Interviewer: The target is a CHCH domain-containing protein from Chlamydomonadales: MTSNVRVPYSHELYAMSRHIVFRAEKEHKAAVECKGKHDWPEDCKPESEALVRATNKLYKEIMEKSPNEFKEYAQCLDWYGLRFSRCRDKQAAFEKAFPIVDSKK

The starting binder is a nanobody, numbered sequentially rather than by an antibody scheme: QWQLVESGGGLVQAGGSLRLSCTASGFTRPPDLMGWYRQTAGNEREWVAFILLGGFAGYADSVKGRFTISRDNAKNTVYLQMNSLKPEDTAVYYCAAVIFGGYGTPEPYTYWGQGTPVTVSS

The predicted pose of the binder on its target:
């Protein structure tokens, strides 16, 4: 069953950016390595699409498990124009509710 | 010692284009996120765009569709292609970089370049 989860806003992508790097590590590293070796964006399309799929799955999990903490942090970033130092308490609350690394690893 | 070096600013007519560059060097590893902020006199810095090392990009609403951020990971360089420039885009543009910490570790401070001025005349 497909989710009706919308594409994240830019400030939401910023808010979950640490989670992307650490929780989607395989897909993130593969995209980074491919883009370091190739001149054309289409040469890394499979790696980029895998990262997008992993990120959308992660966004869905965040919205299911820690929606209030995520929204408060993302709204703080939106209000302060991505000045994350103004939002450290909300960042800490979000990352406590949804850790940047998977506990099963 | 880390360094962020911006270039590409200048004077341009409204409707024109500029391409800003920012090269990161001296970091222990590539910054996880790089981006651009801009500032006009008497105002706080305004976010413009960011790009993650893996390729995701975000834009402020005021520049969506006109500005494109890109990153050459091999050169640790981020670019801001600014098209359809308006006088309201006149500002000093600052490159920024972030290296993410690990488990519960506070984020390091955002690292800033010295700025490159952009003037858009009507």
């Amino acid at each position: 069953m497909t989710s009706n989860v919308r594409v994240p806003y830019s400030h939401e992508l910023y808010a979950m950016s640490r989670h992307i790097v650490f929780r989607a590590e395989k897909e993130h590293k593969a995209a980074v390595e491919c883009k370091g070796k190739h001149d054309w964006p289409e040469d890394c399309k499979p790696e980029s699409e895998a990262l997008v799929r992993a990120t959308n799955k992660l966004y869905k999990e965040i919205m299911e498990k820690s929606p209030n903490e995520f929204k408060e942090y993302a709204q703080c970033l939106d209000w302060y124009g991505l000045r994350f130092s103004r939002c450290r308490d909300k960042q800490a609350a979000f990352e406590k509710a949804f850790p940047i690394v998977d506990s099963k690893k | 010692q880390w360094q962020l070096v911006e270039s590409g600013g200048g004077l341009v007519q409204a409707g024109g284009s500029l391409r800003l560059s920012c090269t990161a060097s001296g970091f222990t590893r590539p910054p996880d996120l790089m981006g651009w902020y801009r500032q006009t006199a008497g105002n706080e810095r305004e976010w413009v765009a960011f790009i993650l090392l893996g390729g995701f990009a975000g834009y402020a609403d005021s520049v969506k569709g006109r500005f494109t951020i890109s990153r050459d990971n091999a050169k640790n360089t981020v670019y801001l292609q600014m098209n359809s420039l308006k006088p309201e885009d006149t500002a000093v543009y600052y490159c920024a970089a972030v290296i993410f910490g690990g488990y519960g570790t506070p984020e390091p401070y955002t690292y800033w370049g010295q700025g490159t001025p952009v003037t858009v005349s009507s």

Where do they meet?

Designer: On a largely helical surface. The binder's CDR2 lies against target residues including Tyr14, Val32 and Leu51, its CDR3 reaches Arg18 and Phe84, and its framework meets the target loop around Leu82. All structures and binding outcomes here are computed predictions, not measurements.

Interviewer: What happens with isoleucine in place of Pro108?

Designer: This CDR3 proline only grazes target Phe84. The change is predicted to diminish binding greatly, and the starting design remains the running best. No reliable pose emerges, so contacts cannot explain the loss.

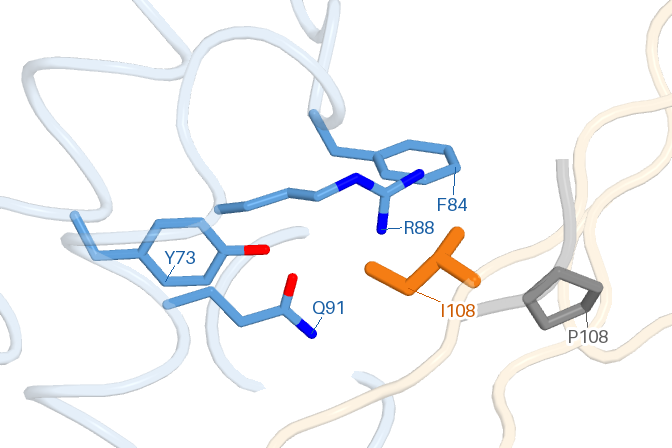
Isoleucine (orange) in place of binder Pro108 (gray), laid onto the earlier pose near target Phe84, Arg88 and Gln91 (blue). Only one of the repeated predictions is pictured each time, with dashes for its possible hydrogen bonds; a bond that most other predictions lack is treated as absent in the text.

Interviewer: And valine in place of Phe50?

Designer: Phe50, in CDR2, nestles among target Ser10, Leu13, Tyr14 and Leu82. Predicted affinity falls steeply, with no convincing placement of the binder. Valine is probably too small to span that patch.

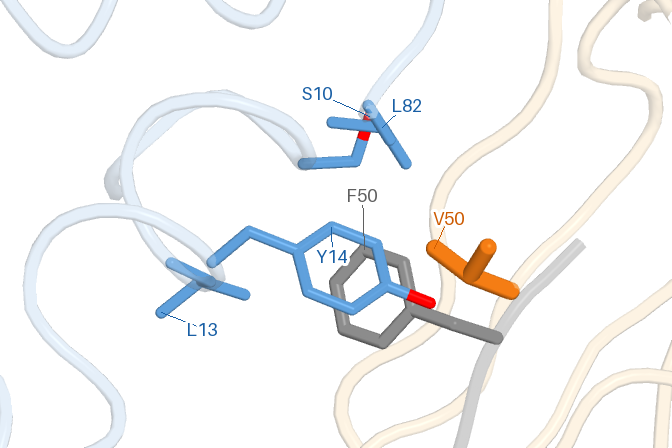
Valine in place of binder Phe50, with target Ser10, Leu13, Tyr14 and Leu82.

Interviewer: What about tyrosine in place of Gly58?

Designer: This CDR2 glycine just brushes target Ser10. The predicted loss is large, and the pose becomes uncertain. There may be no room for a ring here.

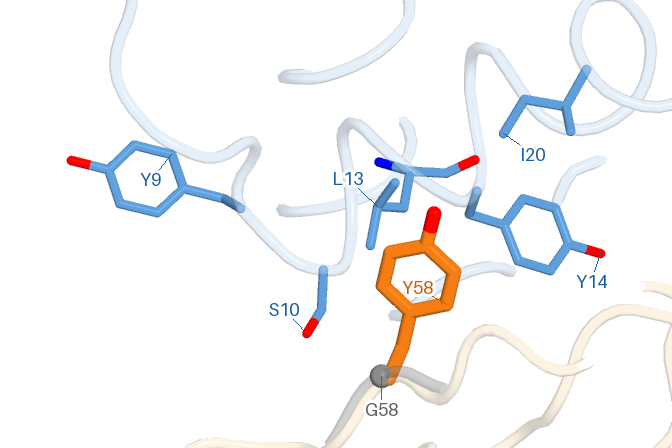
Tyrosine in place of binder Gly58, laid onto the earlier pose near target Tyr9, Ser10 and Leu13.

Interviewer: And proline in place of Gly58?

Designer: Starting from the same light contact with target Ser10, this variant is also far less likely to bind, by the model, and has no dependable pose. Together, the two variants suggest that glycine's small size or backbone freedom matters.

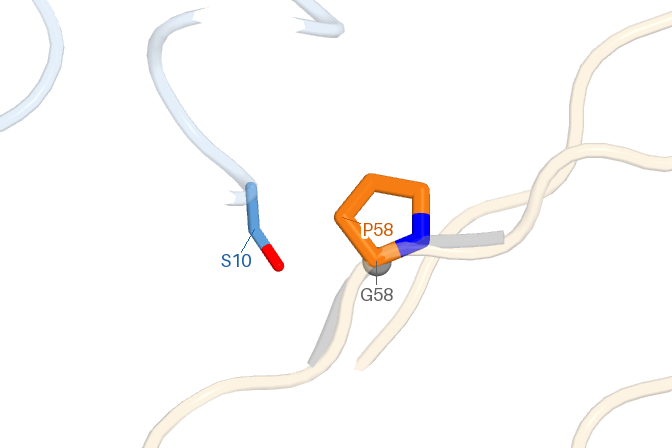
Proline in place of binder Gly58, laid onto the earlier pose beside target Ser10.

Interviewer: How about leucine in place of Phe50, with tyrosine in place of Gly101?

Designer: Binder Phe50 covers the patch around target Tyr14, while Gly101, in CDR3, makes a backbone hydrogen bond to target Arg18. The pair brings a large predicted loss and an unresolved pose. Removing the ring or crowding the loop could be responsible, and this variant cannot separate them.

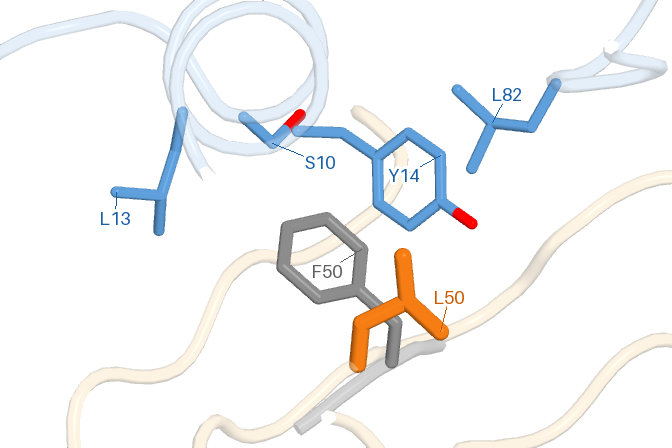
Leucine in place of binder Phe50, with target Ser10, Leu13, Tyr14 and Leu82.

Interviewer: What of tyrosine in place of Phe100, plus valine in place of Glu107?

Designer: Both are in CDR3. Phe100 rests against target Ser17, Arg18 and Val21. Glu107 forms a salt bridge with target Arg18, though it also lies near the like-charged target Glu95. Predicted affinity falls sharply, leaving no trustworthy pose. Burying a hydroxyl or giving up the salt bridge might each be costly.

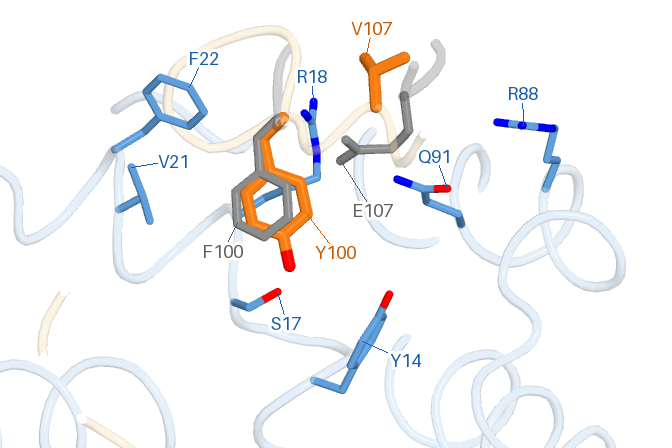
Tyrosine and valine in place of binder Phe100 and Glu107, laid onto the earlier pose near target Ser17, Arg18 and Val21.

Interviewer: And proline in place of Tyr103?

Designer: This CDR3 tyrosine leans on target Val101. The change is predicted to boost binding, and the variant becomes the running best. Proline touches both Ile100 and Val101 of the target. Elsewhere, binder Arg45 gains a backbone hydrogen bond to target Arg83 and binder Glu107 a salt bridge to target Arg88, while binder Gly54 loses its backbone bond to target Lys35. Proline may hold CDR3 in a better-fitting shape.

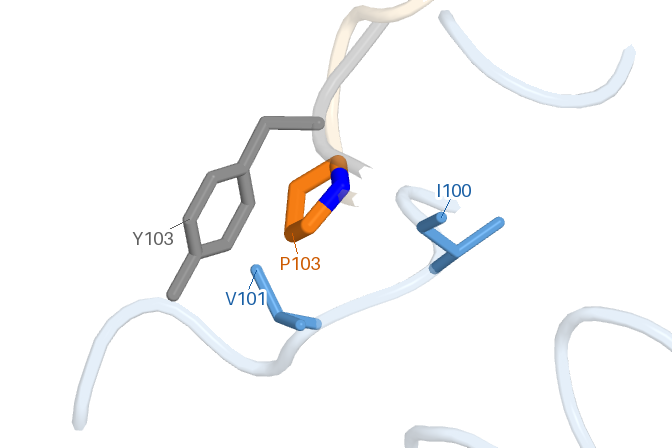
Proline in place of binder Tyr103, with target Ile100 and Val101.

Interviewer: With Pro103 kept, what does serine in place of Phe100 do?

Designer: That ring now contacts target Phe84 as well as Ser17, Arg18 and Val21. A large predicted loss follows, with no reliable pose. Small, polar serine presumably cannot replace a hydrophobic ring that bridges two target helices.

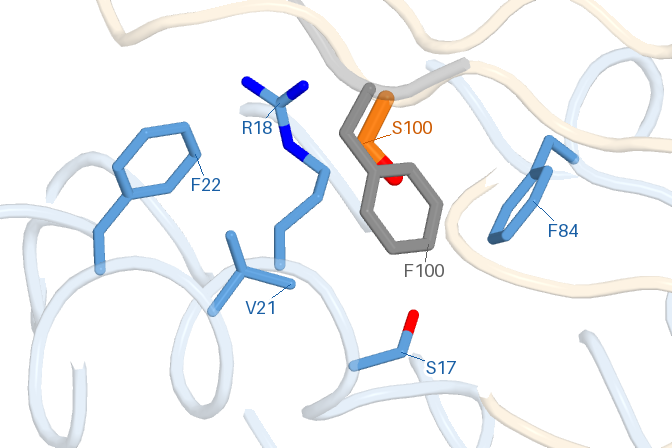
Serine in place of binder Phe100, with target Ser17, Arg18, Val21 and Phe84.

Interviewer: What about isoleucine in place of Leu33?

Designer: Leu33, in CDR1, sits against target Tyr14. Predicted affinity rises, so Ile33 joins the running best. It keeps that contact and adds target Phe84, although binder Tyr59 loses its backbone hydrogen bond to target Ser10. Branching nearer the backbone seems to let a side chain of the same size meet both rings.

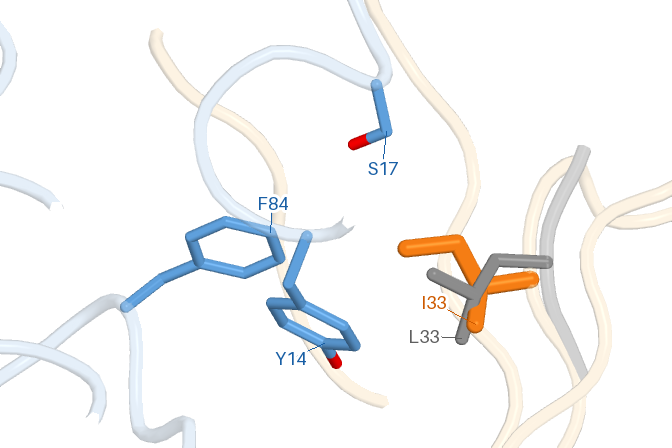
Isoleucine in place of binder Leu33, with target Tyr14, Ser17 and Phe84.

Interviewer: And valine in place of Ile33, with phenylalanine in place of Pro103?

Designer: Ile33 touches those two target rings, and Pro103 now meets target Phe22, Ile100 and Val101. This variant is much less likely to bind, by the model. Valine only skims target Tyr14, and phenylalanine finds no lasting partner. Binder Gly101 loses its bond to target Arg18, although binder Phe56 reaches target Ile20 and binder Tyr59 regains its bond to target Ser10. Poorer packing at either changed position could contribute.

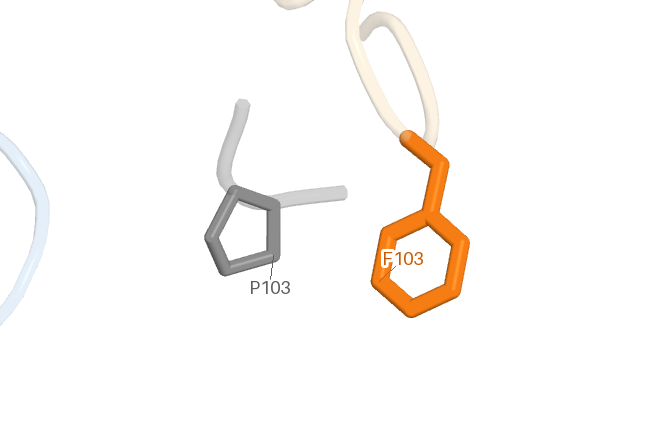
Phenylalanine in place of binder Pro103, with the old binder laid onto the new pose and no target residue close enough to draw.

Interviewer: How about isoleucine in place of Pro108, with glutamate in place of Thr110?

Designer: Pro108 now lies against target Arg18 and Phe84 and makes a backbone hydrogen bond to target Arg88. Thr110, also in CDR3, scarcely reaches Phe84. The pair gives a predicted gain, and both changes carry forward.

Ile108 retains the proline's contacts and adds target Gln91. Glu110 rests on target Phe84 and hydrogen-bonds to target Ser85 and the backbones of both. Binder Thr105 gains a backbone bond to target Arg18, and binder Trp112 meets target Arg83, while packing lapses between binder Pro103 and target Ile100 and between binder Glu107 and target Arg88.

Glutamate's reach may supply a polar anchor. But Ile108 alone brings a large predicted loss in the starting design, and the background has since changed, so neither change can take sole credit.

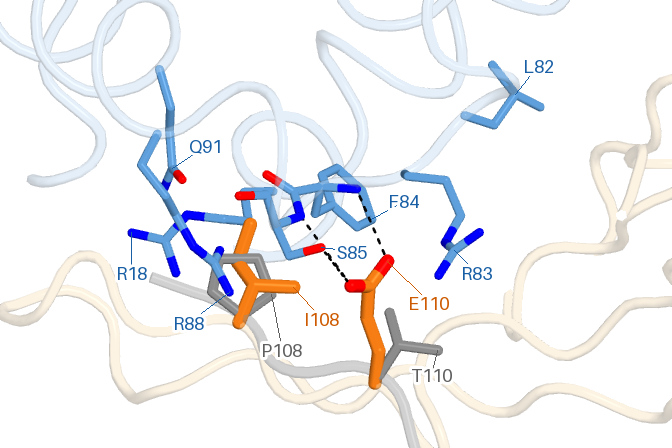
Isoleucine and glutamate in place of binder Pro108 and Thr110, with target Arg18, Phe84, Ser85, Arg88 and Gln91.

Interviewer: What of tyrosine in place of Gly54, plus tryptophan in place of Gly101?

Designer: Gly54, in CDR2, lightly touches target His28, Ala31, Val32, Lys35 and Leu51, and Gly101 has its backbone bond to target Arg18. Together the changes are predicted to diminish binding. Tyrosine settles against target Ala31, Val32, Lys35, Ser48 and Leu51, but tryptophan holds no steady contact. The Arg18 bond passes to binder Gly102, and binder Glu110 loses its packing against target Phe84. A disturbed CDR3 may outweigh the added contacts, though neither change is isolated.

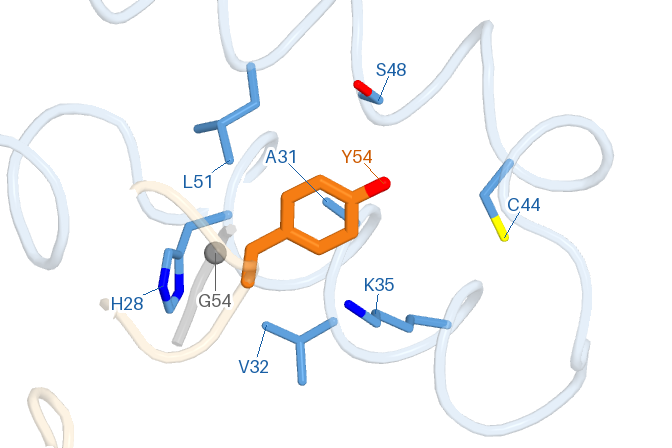
Tyrosine in place of binder Gly54, with target Ala31, Val32, Lys35, Ser48 and Leu51.

Interviewer: And tyrosine in place of Phe56?

Designer: This CDR2 ring lies among target Leu13, Leu51, Val52 and Thr55. Predicted affinity falls. Tyrosine loses Leu51 while keeping the others, which suggests that a hydroxyl fits poorly on this mostly hydrophobic surface.

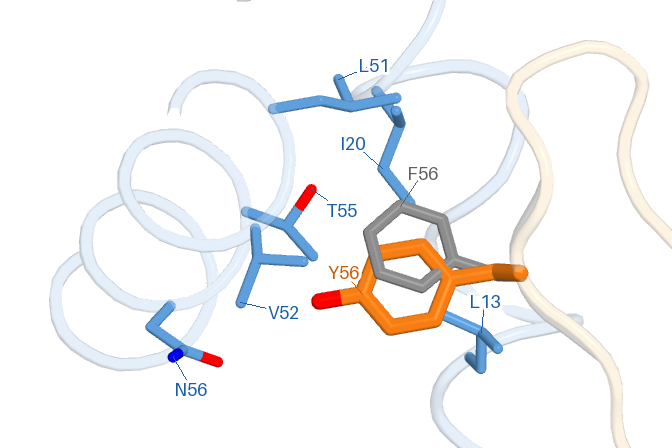
Tyrosine in place of binder Phe56, with target Leu13, Leu51, Val52 and Thr55.

Interviewer: What about tryptophan in place of Pro103, with valine in place of Glu110?

Designer: Pro103 touches target Phe22 and Val101, and Glu110 hydrogen-bonds to target Phe84 and Ser85. The predicted loss is large, and no credible pose remains. Valine's side chain cannot make those bonds, and tryptophan may reshape the loop, so either could be responsible.

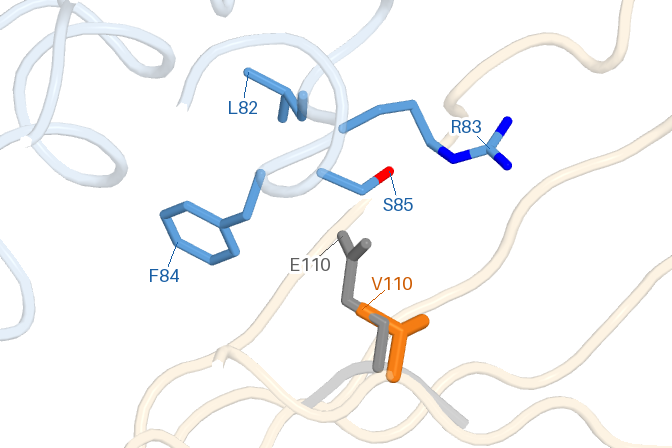
Valine in place of binder Glu110, laid onto the earlier pose near target Arg83, Phe84 and Ser85.

Interviewer: And phenylalanine in place of Ile108?

Designer: Ile108 contacts target Arg18, Phe84 and Gln91, with a backbone bond to target Arg88. The variant is less likely to bind, by the model. The ring keeps only Arg18 and Phe84, while binder Glu110 trades its bonds to target Ser85 for a salt bridge with target Arg83. The extra bulk probably shifts this stretch of CDR3.

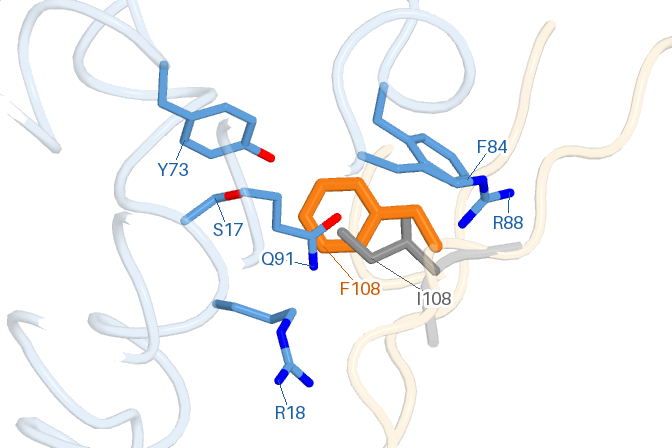
Phenylalanine in place of binder Ile108, with target Arg18, Phe84, Arg88 and Gln91.

Interviewer: What does tyrosine in place of Phe50 do?

Designer: Phe50 still sits among target Ser10, Leu13, Tyr14 and Leu82. Predicted affinity is about level, and the running best stays as it is. Tyrosine gives up Leu13 but hydrogen-bonds to the backbone of Ser10, perhaps an even trade that preserves the aromatic ring.

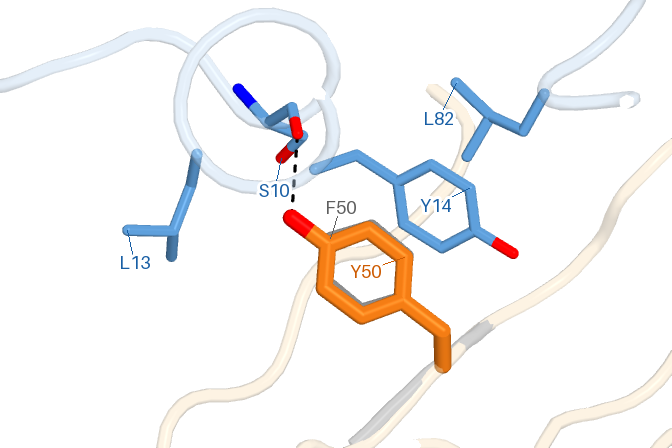
Tyrosine in place of binder Phe50, with target Ser10, Leu13, Tyr14 and Leu82.

Interviewer: Which design comes out best overall?

Designer: The one carrying Ile33, Pro103, Ile108 and Glu110, a large predicted gain over the start with a confidently modelled interface: QWQLVESGGGLVQAGGSLRLSCTASGFTRPPDIMGWYRQTAGNEREWVAFILLGGFAGYADSVKGRFTISRDNAKNTVYLQMNSLKPEDTAVYYCAAVIFGGPGTPEIYEYWGQGTPVTVSS

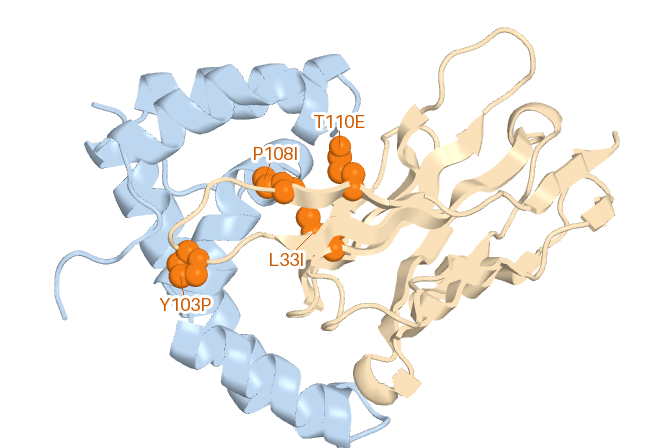
The whole final complex, with the target pale blue, the binder pale orange and side chains that differ from the start as orange spheres.

Interviewer: So what does this target want from a binder?

Designer: The predictions favor an aromatic core on the binder: phenylalanine or tyrosine at 50 against target Tyr14 and Leu82, phenylalanine at 56 by target Leu51 and Val52, and phenylalanine at 100 between target Val21 and Phe84. Binder Ile33 adds packing against target Tyr14 and Phe84, while framework Tyr37, Trp47 and Trp112 hold the target loop from Gly81 to Arg83.

In CDR3, they favor proline at 103, backbone hydrogen bonds to target Arg18, Arg88 and Gln91, and isoleucine at 108 paired with glutamate at 110, which bonds to target Phe84 and Ser85.

They disfavor small side chains at binder positions 50 and 100, tyrosine or proline at 58, a hydroxyl at 56 and phenylalanine at 108. Large aromatics at 101 and 103 also look unpromising, though most of that evidence comes from paired changes.